Side-chain replacements in a minibinder against a HicA family toxin

The target was a bacterial HicA family toxin from a type II toxin-antitoxin system: MSALRKLYERIKNNPNQVRFDELRKLLLRAGFKERQPGKGSSHYTYVKGGKLVTVPKHSKPVKAAYVKQVIKALEGELPDE

The starting design, and first lead, was this 77-residue minibinder: EEKFLIEPNGVTVMSAAIILADEDEGLKKFDDFVEKNIDSFNDFAKKEEGKVLTEKELKKLVREFLLKNFGIKFKNQ

Here is the predicted structure of the unmutated complex.
Amino acid sequence: MSALRKLYERIKNNPNQVRFDELRKLLLRAGFKERQPGKGSSHYTYVKGGKLVTVPKHSKPVKAAYVKQVIKALEGELPDE
Amino acid sequence: EEKFLIEPNGVTVMSAAIILADEDEGLKKFDDFVEKNIDSFNDFAKKEEGKVLTEKELKKLVREFLLKNFGIKFKNQ
Repeated sequence: MSALRKLYERIKNNPNQVRFDELRKLLLRAGFKERQPGKGSSHYTYVKGGKLVTVPKHSKPVKAAYVKQVIKALEGELPDE
Repeated sequence: EEKFLIEPNGVTVMSAAIILADEDEGLKKFDDFVEKNIDSFNDFAKKEEGKVLTEKELKKLVREFLLKNFGIKFKNQ
């Protein structure tokens, strides 16, 4: 199992204490394009095809609700293995 | 200015709601609100299944959902 697949499976199985950079890594490696936050926002937006997902960038862990949404957005977007 | 064609689903509806909140000076604790009410957001997304929308159209739809079901108003225009 690749390191990227291991990261995805770990996060899917436990969406707590996940850092922004971990989610960003998955999204970028899956081919999502990053859109910079608007004025006064900490939320980065990721787009690919008809998919749209937003993730806050903070020093604190990302809330599980965002993590779960990212995991859903990544379904079918990562190589097998 | 490019059109992004988006399907309403749990991910895109939640994301549109967060974008709307950020545009309205970052309504406090909106992340917590979405998390507490995620089932309502998913149910709404299910009702809108099959639509193909621009981001602007998706945001309008989600704004109406939030007003109707939770009484949440954002700055209009």

The site ran from the target's strands, including Leu52, Val53 and Thr54, to a helical surface bearing Ala65, Tyr66 and Gln69. The binder laid its first helix across both, while its Asp32 and Glu55 formed salt bridges with target Lys63 and Arg35, respectively. All structures and binding outcomes here were computed, and none was measured.

1. The first variant combined Glu35→Lys and Leu58→Asp. Glu35, in the binder's second helix, rested against target Ala65, and Leu58, in the third, grazed target Leu52. The thing to know about this pair is that it greatly weakened the predicted interaction. No reliable pose emerged. Lysine may have been repelled by target Lys63, or aspartate may have disturbed the binder's fold.

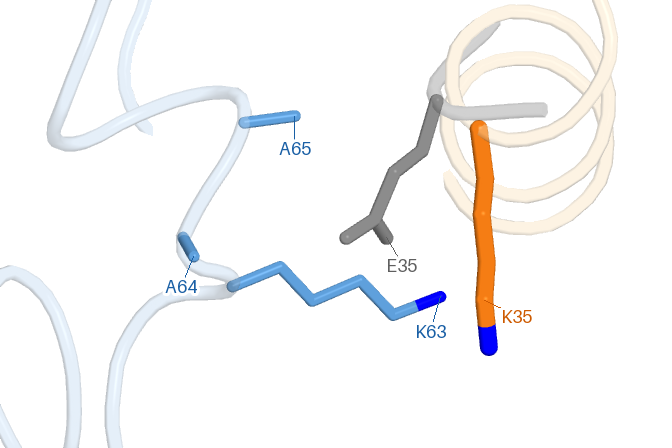
Glu35→Lys is overlaid on the earlier pose, with the old side chain gray, the new one orange, and target Lys63, Ala64 and Ala65 blue. Each close-up shows one of several predicted models, with close polar atoms joined by dashes; the text follows the consensus of the predictions, so the two can differ.

2. Next came Ser15→Glu and Leu58→Glu. Ser15, in the first helix, hydrogen-bonded to the backbone of target Leu52 and Thr54, while Leu58 only brushed Leu52. Predicted affinity fell far below the current lead's, and the binder could not be placed with confidence. A long, charged glutamate probably could not fit where serine had met the strand.

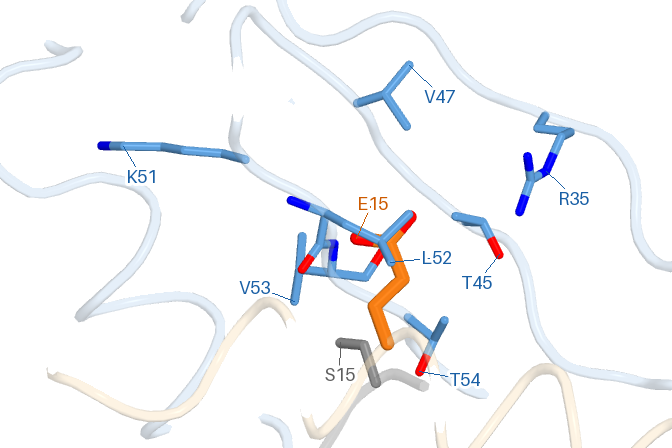
Ser15→Glu is overlaid on the earlier pose beside target Leu52, Val53 and Thr54.

3. Val11→Ala shortened a first-helix side chain lying against target Val53, Gln69 and Lys72, and Asp31→Pro removed a hydrogen bond from the second helix to target Tyr66. Applied to this binder, the pair was predicted to harm binding. The pose was uncertain, but alanine plausibly left a gap, and proline tends to disrupt helices.

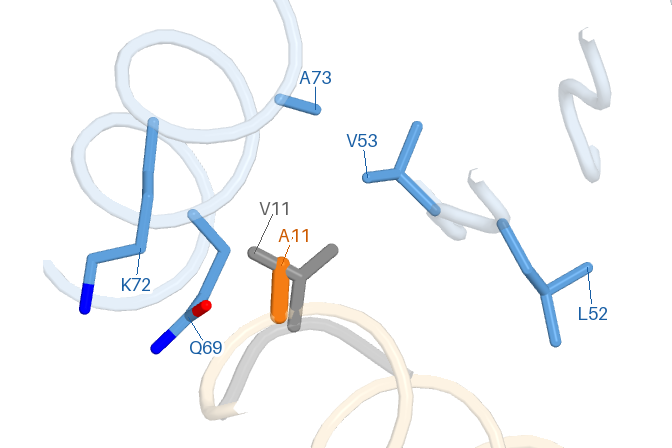
Val11→Ala is shown with target Val53, Gln69 and Lys72.

4. Leu5→Tyr changed a strand residue that skimmed target Gly49 and Gly50, while Glu55→Ser removed the third helix's salt bridge to target Arg35. What mattered here was a much weaker modelled interaction, with no dependable pose. Losing the charge pair may have contributed, though its effect could not be separated from the tyrosine's.

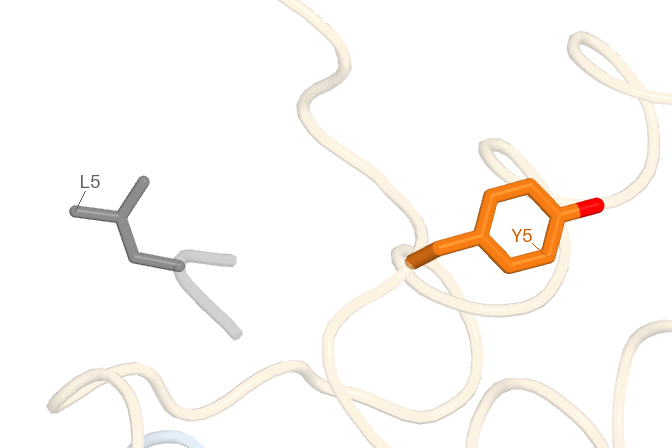
Leu5→Tyr is overlaid on the earlier pose, with no target residue close enough to draw.

5. Val11→Trp and Ile18→His both altered the first helix, where valine had met target Val53, Gln69 and Lys72, and isoleucine had met target His43 and Tyr66. Relative to the current lead, computed affinity decreased. No clear binding arrangement remained. Tryptophan may have crowded the interface, and polar histidine may have suited the aromatic patch less well.

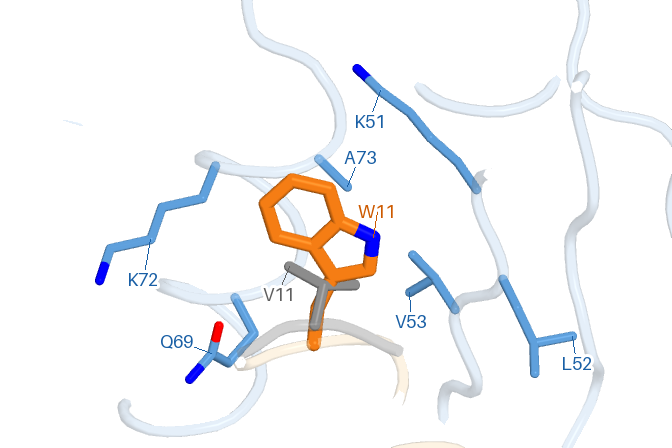
Val11→Trp appears among target Val53, Gln69 and Lys72.

6. Leu5→Ala and Leu58→Ile changed two leucines at the margins, the former near target Gly49 and Gly50, the latter near target Leu52. Together they were predicted to be highly detrimental to binding, and gave no trustworthy pose. Such faint original contacts did not explain so large a loss.

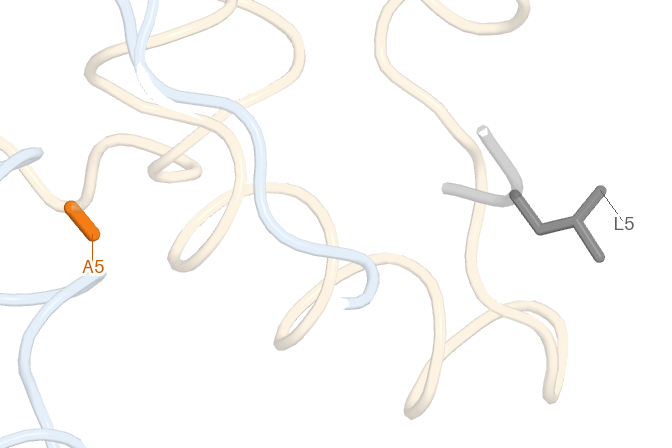
Leu5→Ala is overlaid on the earlier pose, with no target residue in drawing range.

7. Val11→Tyr put a ring where valine had touched target Val53, Gln69 and Lys72, and Glu35→Leu removed a charge beside target Ala65. The point to note is that the predicted interaction weakened sharply. The new contacts were unresolved. With alanine, tryptophan and tyrosine all in losing pairs, position 11 seemed to prefer valine's compact, nonpolar shape.

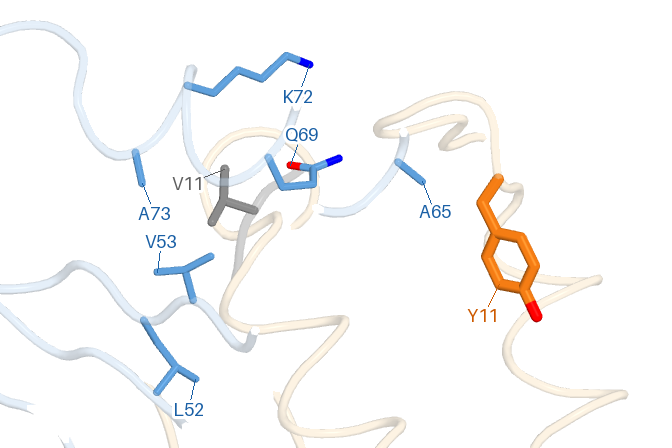
Val11→Tyr is overlaid on the earlier pose near target Val53, Gln69 and Lys72.

8. Gly10→Lys added a side chain to a loop that lightly touched target Gln69, and Asp31→Gly removed one that contacted target Lys63 and Tyr66. Expected affinity dropped below the current lead's, with no convincing pose. Glycine could not supply aspartate's hydrogen bond to Tyr66, which was one plausible cause.

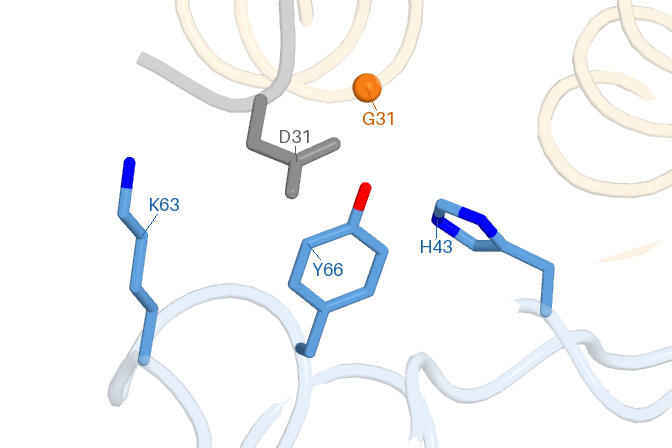
Asp31→Gly is shown with target His43, Lys63 and Tyr66.

9. Gly10→Ala and Glu49→Ile both fell in binder loops. Gly10 grazed target Gln69, and Glu49 had no lasting target partner. In this binder, the pair was predicted to damage binding severely. The complex was poorly defined, and the old contacts offered little explanation.

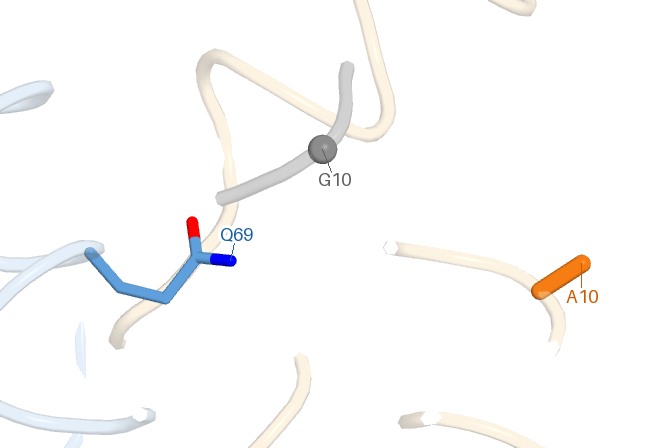
Gly10→Ala is overlaid on the earlier pose beside target Gln69.

10. Leu5→Trp and Gly10→Ser revisited two light contacts, the leucine's with target Gly49 and Gly50 and the glycine's with target Gln69. The upshot was an essentially unchanged predicted interaction, so the starting design remained the current lead. Trp5 skimmed the same glycines, and Ser10 brushed target Gln69 and Lys72. Apparently neither engaged enough surface to matter.

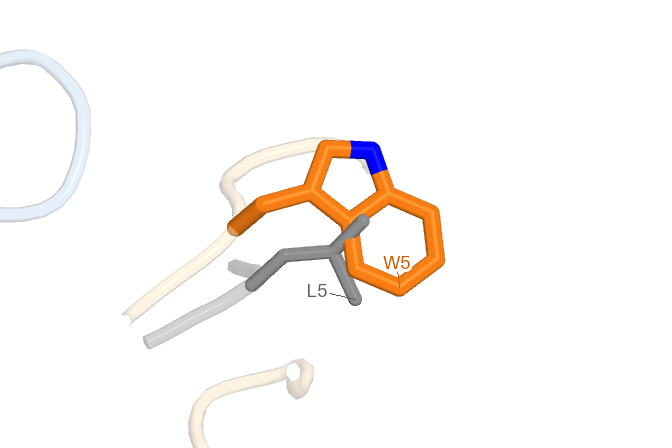
Leu5→Trp is shown with no target residue near enough to include.

11. Leu5→Ile came with Glu35→Val. The leucine had only skimmed target Gly49 and Gly50, and the glutamate had leaned on target Ala65. Predicted affinity rose greatly, and this variant became the current lead. Ile5 sat against target Gly50, their backbones hydrogen-bonded, and neighbouring binder Phe4 gained contacts with target Gly50, Lys51 and Leu52. Val35 still met Ala65. Beta-branched isoleucine favors strands and may have helped align this one, although neither replacement was tested alone.

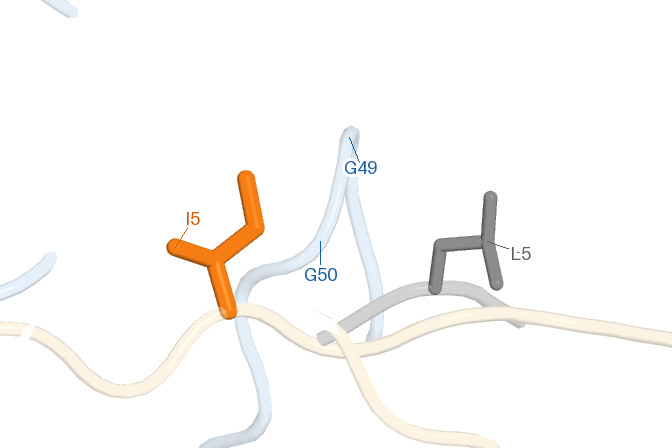
Leu5→Ile is shown by target Gly49 and Gly50, with the old binder overlaid on the new pose.

12. Asp22→Val and Asp31→Leu replaced two hydrogen-bonding residues. Asp22, in the first helix, bonded to target Ser41 and His43, and Asp31 now bonded to target His43 and Tyr66. The pair was predicted to be very harmful to binding. Val22 still touched His43, and Leu31 lay against target Lys63, Ala65 and Tyr66, but those hydrogen bonds vanished, as did binder Ser15's bond to target Thr54. Nonpolar contact seemed a poor substitute here.

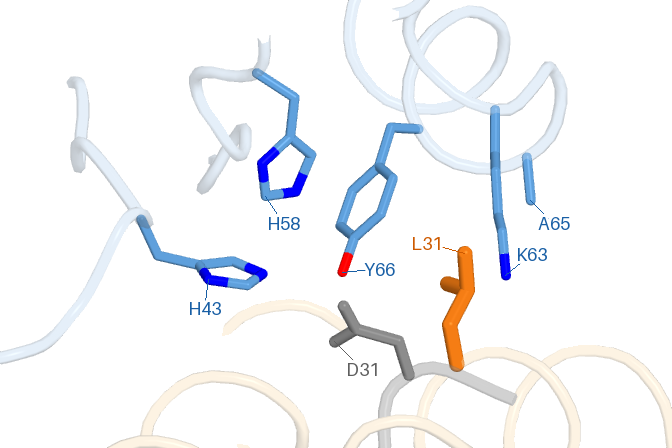
Asp31→Leu is shown with target His43, Lys63, Ala65 and Tyr66.

13. Phe4→Trp enlarged a strand residue nestled against target Val47, Gly50, Lys51 and Leu52, while Thr12→Phe enlarged a first-helix residue that grazed Gly50 and Leu52. The thing to know is that the modelled interaction became far weaker. No reliable pose was found, perhaps because two larger rings competed for the same patch.

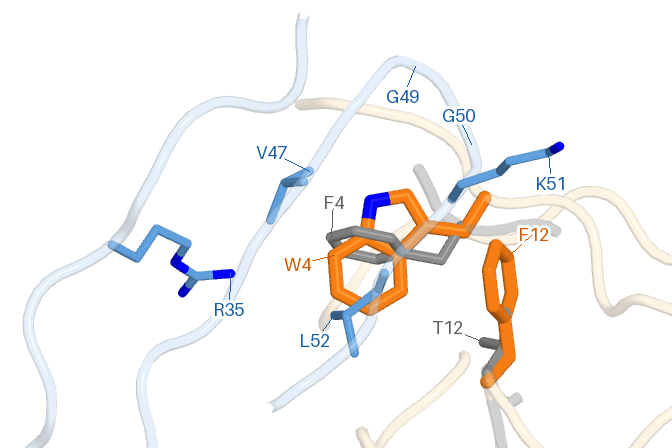
Phe4→Trp and Thr12→Phe appear with target Val47, Gly50, Lys51 and Leu52.

14. Lys3→His changed a loop residue in faint contact with target Gly50, and Ile19→Tyr changed a first-helix residue resting on target Leu52 and Thr54. Against the current lead, computed affinity declined. His3 remained peripheral, while Tyr19 traded that packing for a hydrogen bond to target Arg35. Binder Ile5 and Val11 also lost packing against target Gly50 and Val53, respectively. The lost nonpolar fit probably outweighed the new bonding.

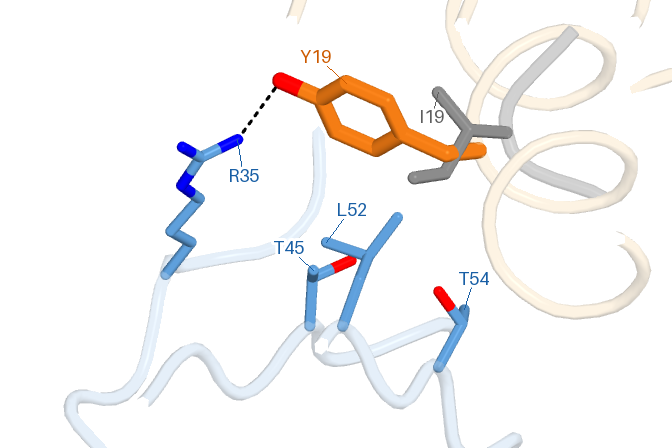
Ile19→Tyr is shown with target Arg35, Thr45, Leu52 and Thr54.

15. Val35→Glu restored the original residue where valine touched target Ala65, and Glu49→Val changed a loop residue with no persistent target contact. The pair was predicted to benefit binding, and the variant became the current lead. Glu35 now met target Lys63, while Val49 stayed off the interface. Binder Glu7 gained a salt bridge to target Lys51, and binder Asn9 and Thr12 gained hydrogen bonds to the target backbone, though some other contacts lapsed. An acid near Lys63 may have helped, but the credit could not be divided.

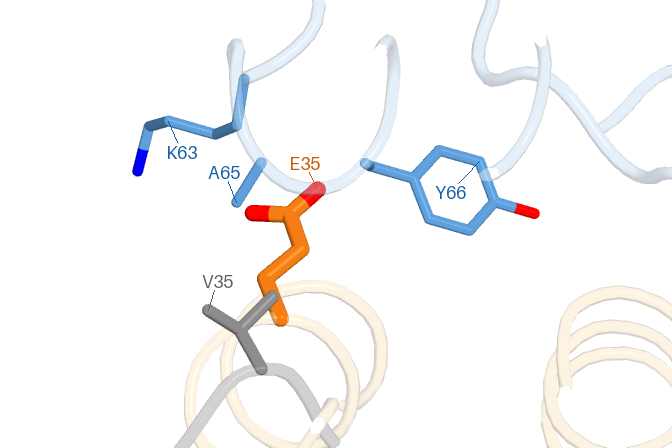
Val35→Glu is shown with target Lys63, Ala65 and Tyr66.

16. Glu7→Asp shortened the loop residue paired with target Lys51, and Val11→Thr put a hydroxyl where valine now touched target Val53 and Tyr66. The result to remember was a weaker predicted interaction. Asp7 lost the salt bridge, while Thr11 kept contact with Val53 and hydrogen-bonded to target Gln69. The bonds from binder Asn9 and Thr12 also disappeared. Aspartate was possibly too short, and threonine too polar.

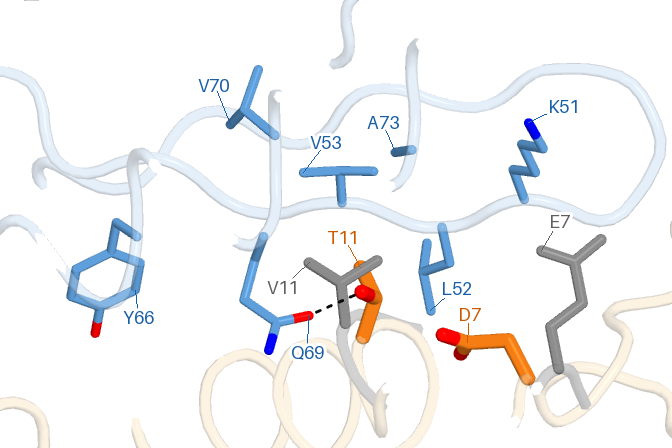
Val11→Thr and Glu7→Asp appear with target Lys51, Val53, Tyr66 and Gln69.

17. Ile38→Lys, on its own, replaced a second-helix residue lying against target Ala65 and Gln69. Predicted affinity increased over the current lead's, and the replacement was kept. Lys38 made no consistent target contact, but binder Ile5, Val11 and Ile18 gained packing against target Gly50, Lys72 and Thr54, respectively, while binder Asn9 and Thr12 lost their bonds to the target backbone. The benefit was probably indirect, with a solvent-friendly lysine letting the binder settle differently.

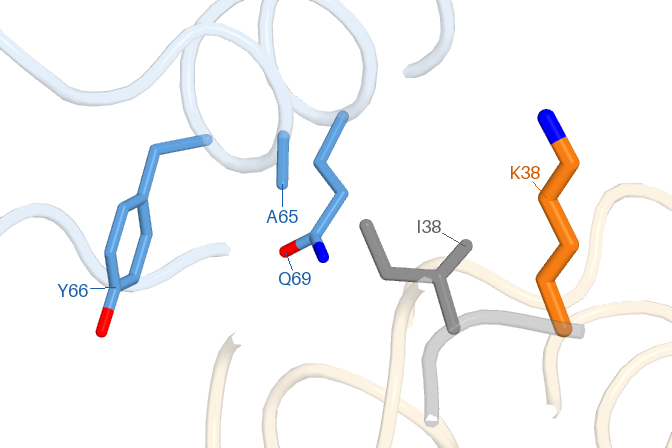
Ile38→Lys is shown with target Ala65, Tyr66 and Gln69.

That variant was the best overall. It carried Leu5→Ile, Ile38→Lys and Glu49→Val, and was predicted to bind far better than the start, with a confidently modelled interface: EEKFIIEPNGVTVMSAAIILADEDEGLKKFDDFVEKNKDSFNDFAKKEVGKVLTEKELKKLVREFLLKNFGIKFKNQ

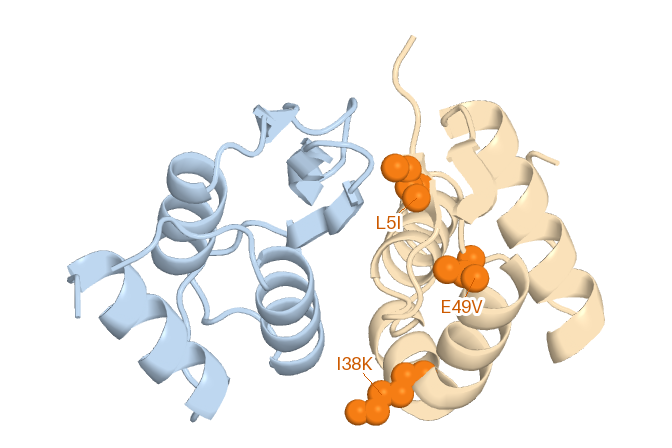
The final complex shows the target in pale blue and the binder in pale orange, with side chains that differ from the start as orange spheres.

So what did this target want? The predictions favored a binder strand with Ile5 hydrogen-bonded through its backbone to target Gly50, and Phe4 covering target Val47, Lys51 and Leu52. Along the first helix, they favored compact, nonpolar Val11, small Ser15 bonding to the target backbone, and aliphatic Ile18 and Ile19. Around that core they favored acids: binder Glu2 and Glu55 by target Arg35, Glu7 by target Lys51, Asp22 by target Ser41 and His43, and Asp31 and Asp32 by target Lys63, with Asp31 also bonding to target Tyr66. At binder position 38, they preferred lysine to isoleucine.

The predictions disfavored variants with bulkier side chains at binder positions 4, 11, 12, 15 and 19, with the acids at 7, 22, 31 or 55 shortened or removed, or with Leu58 replaced. Those cautions all came from paired replacements, so each remained an inference for any single position.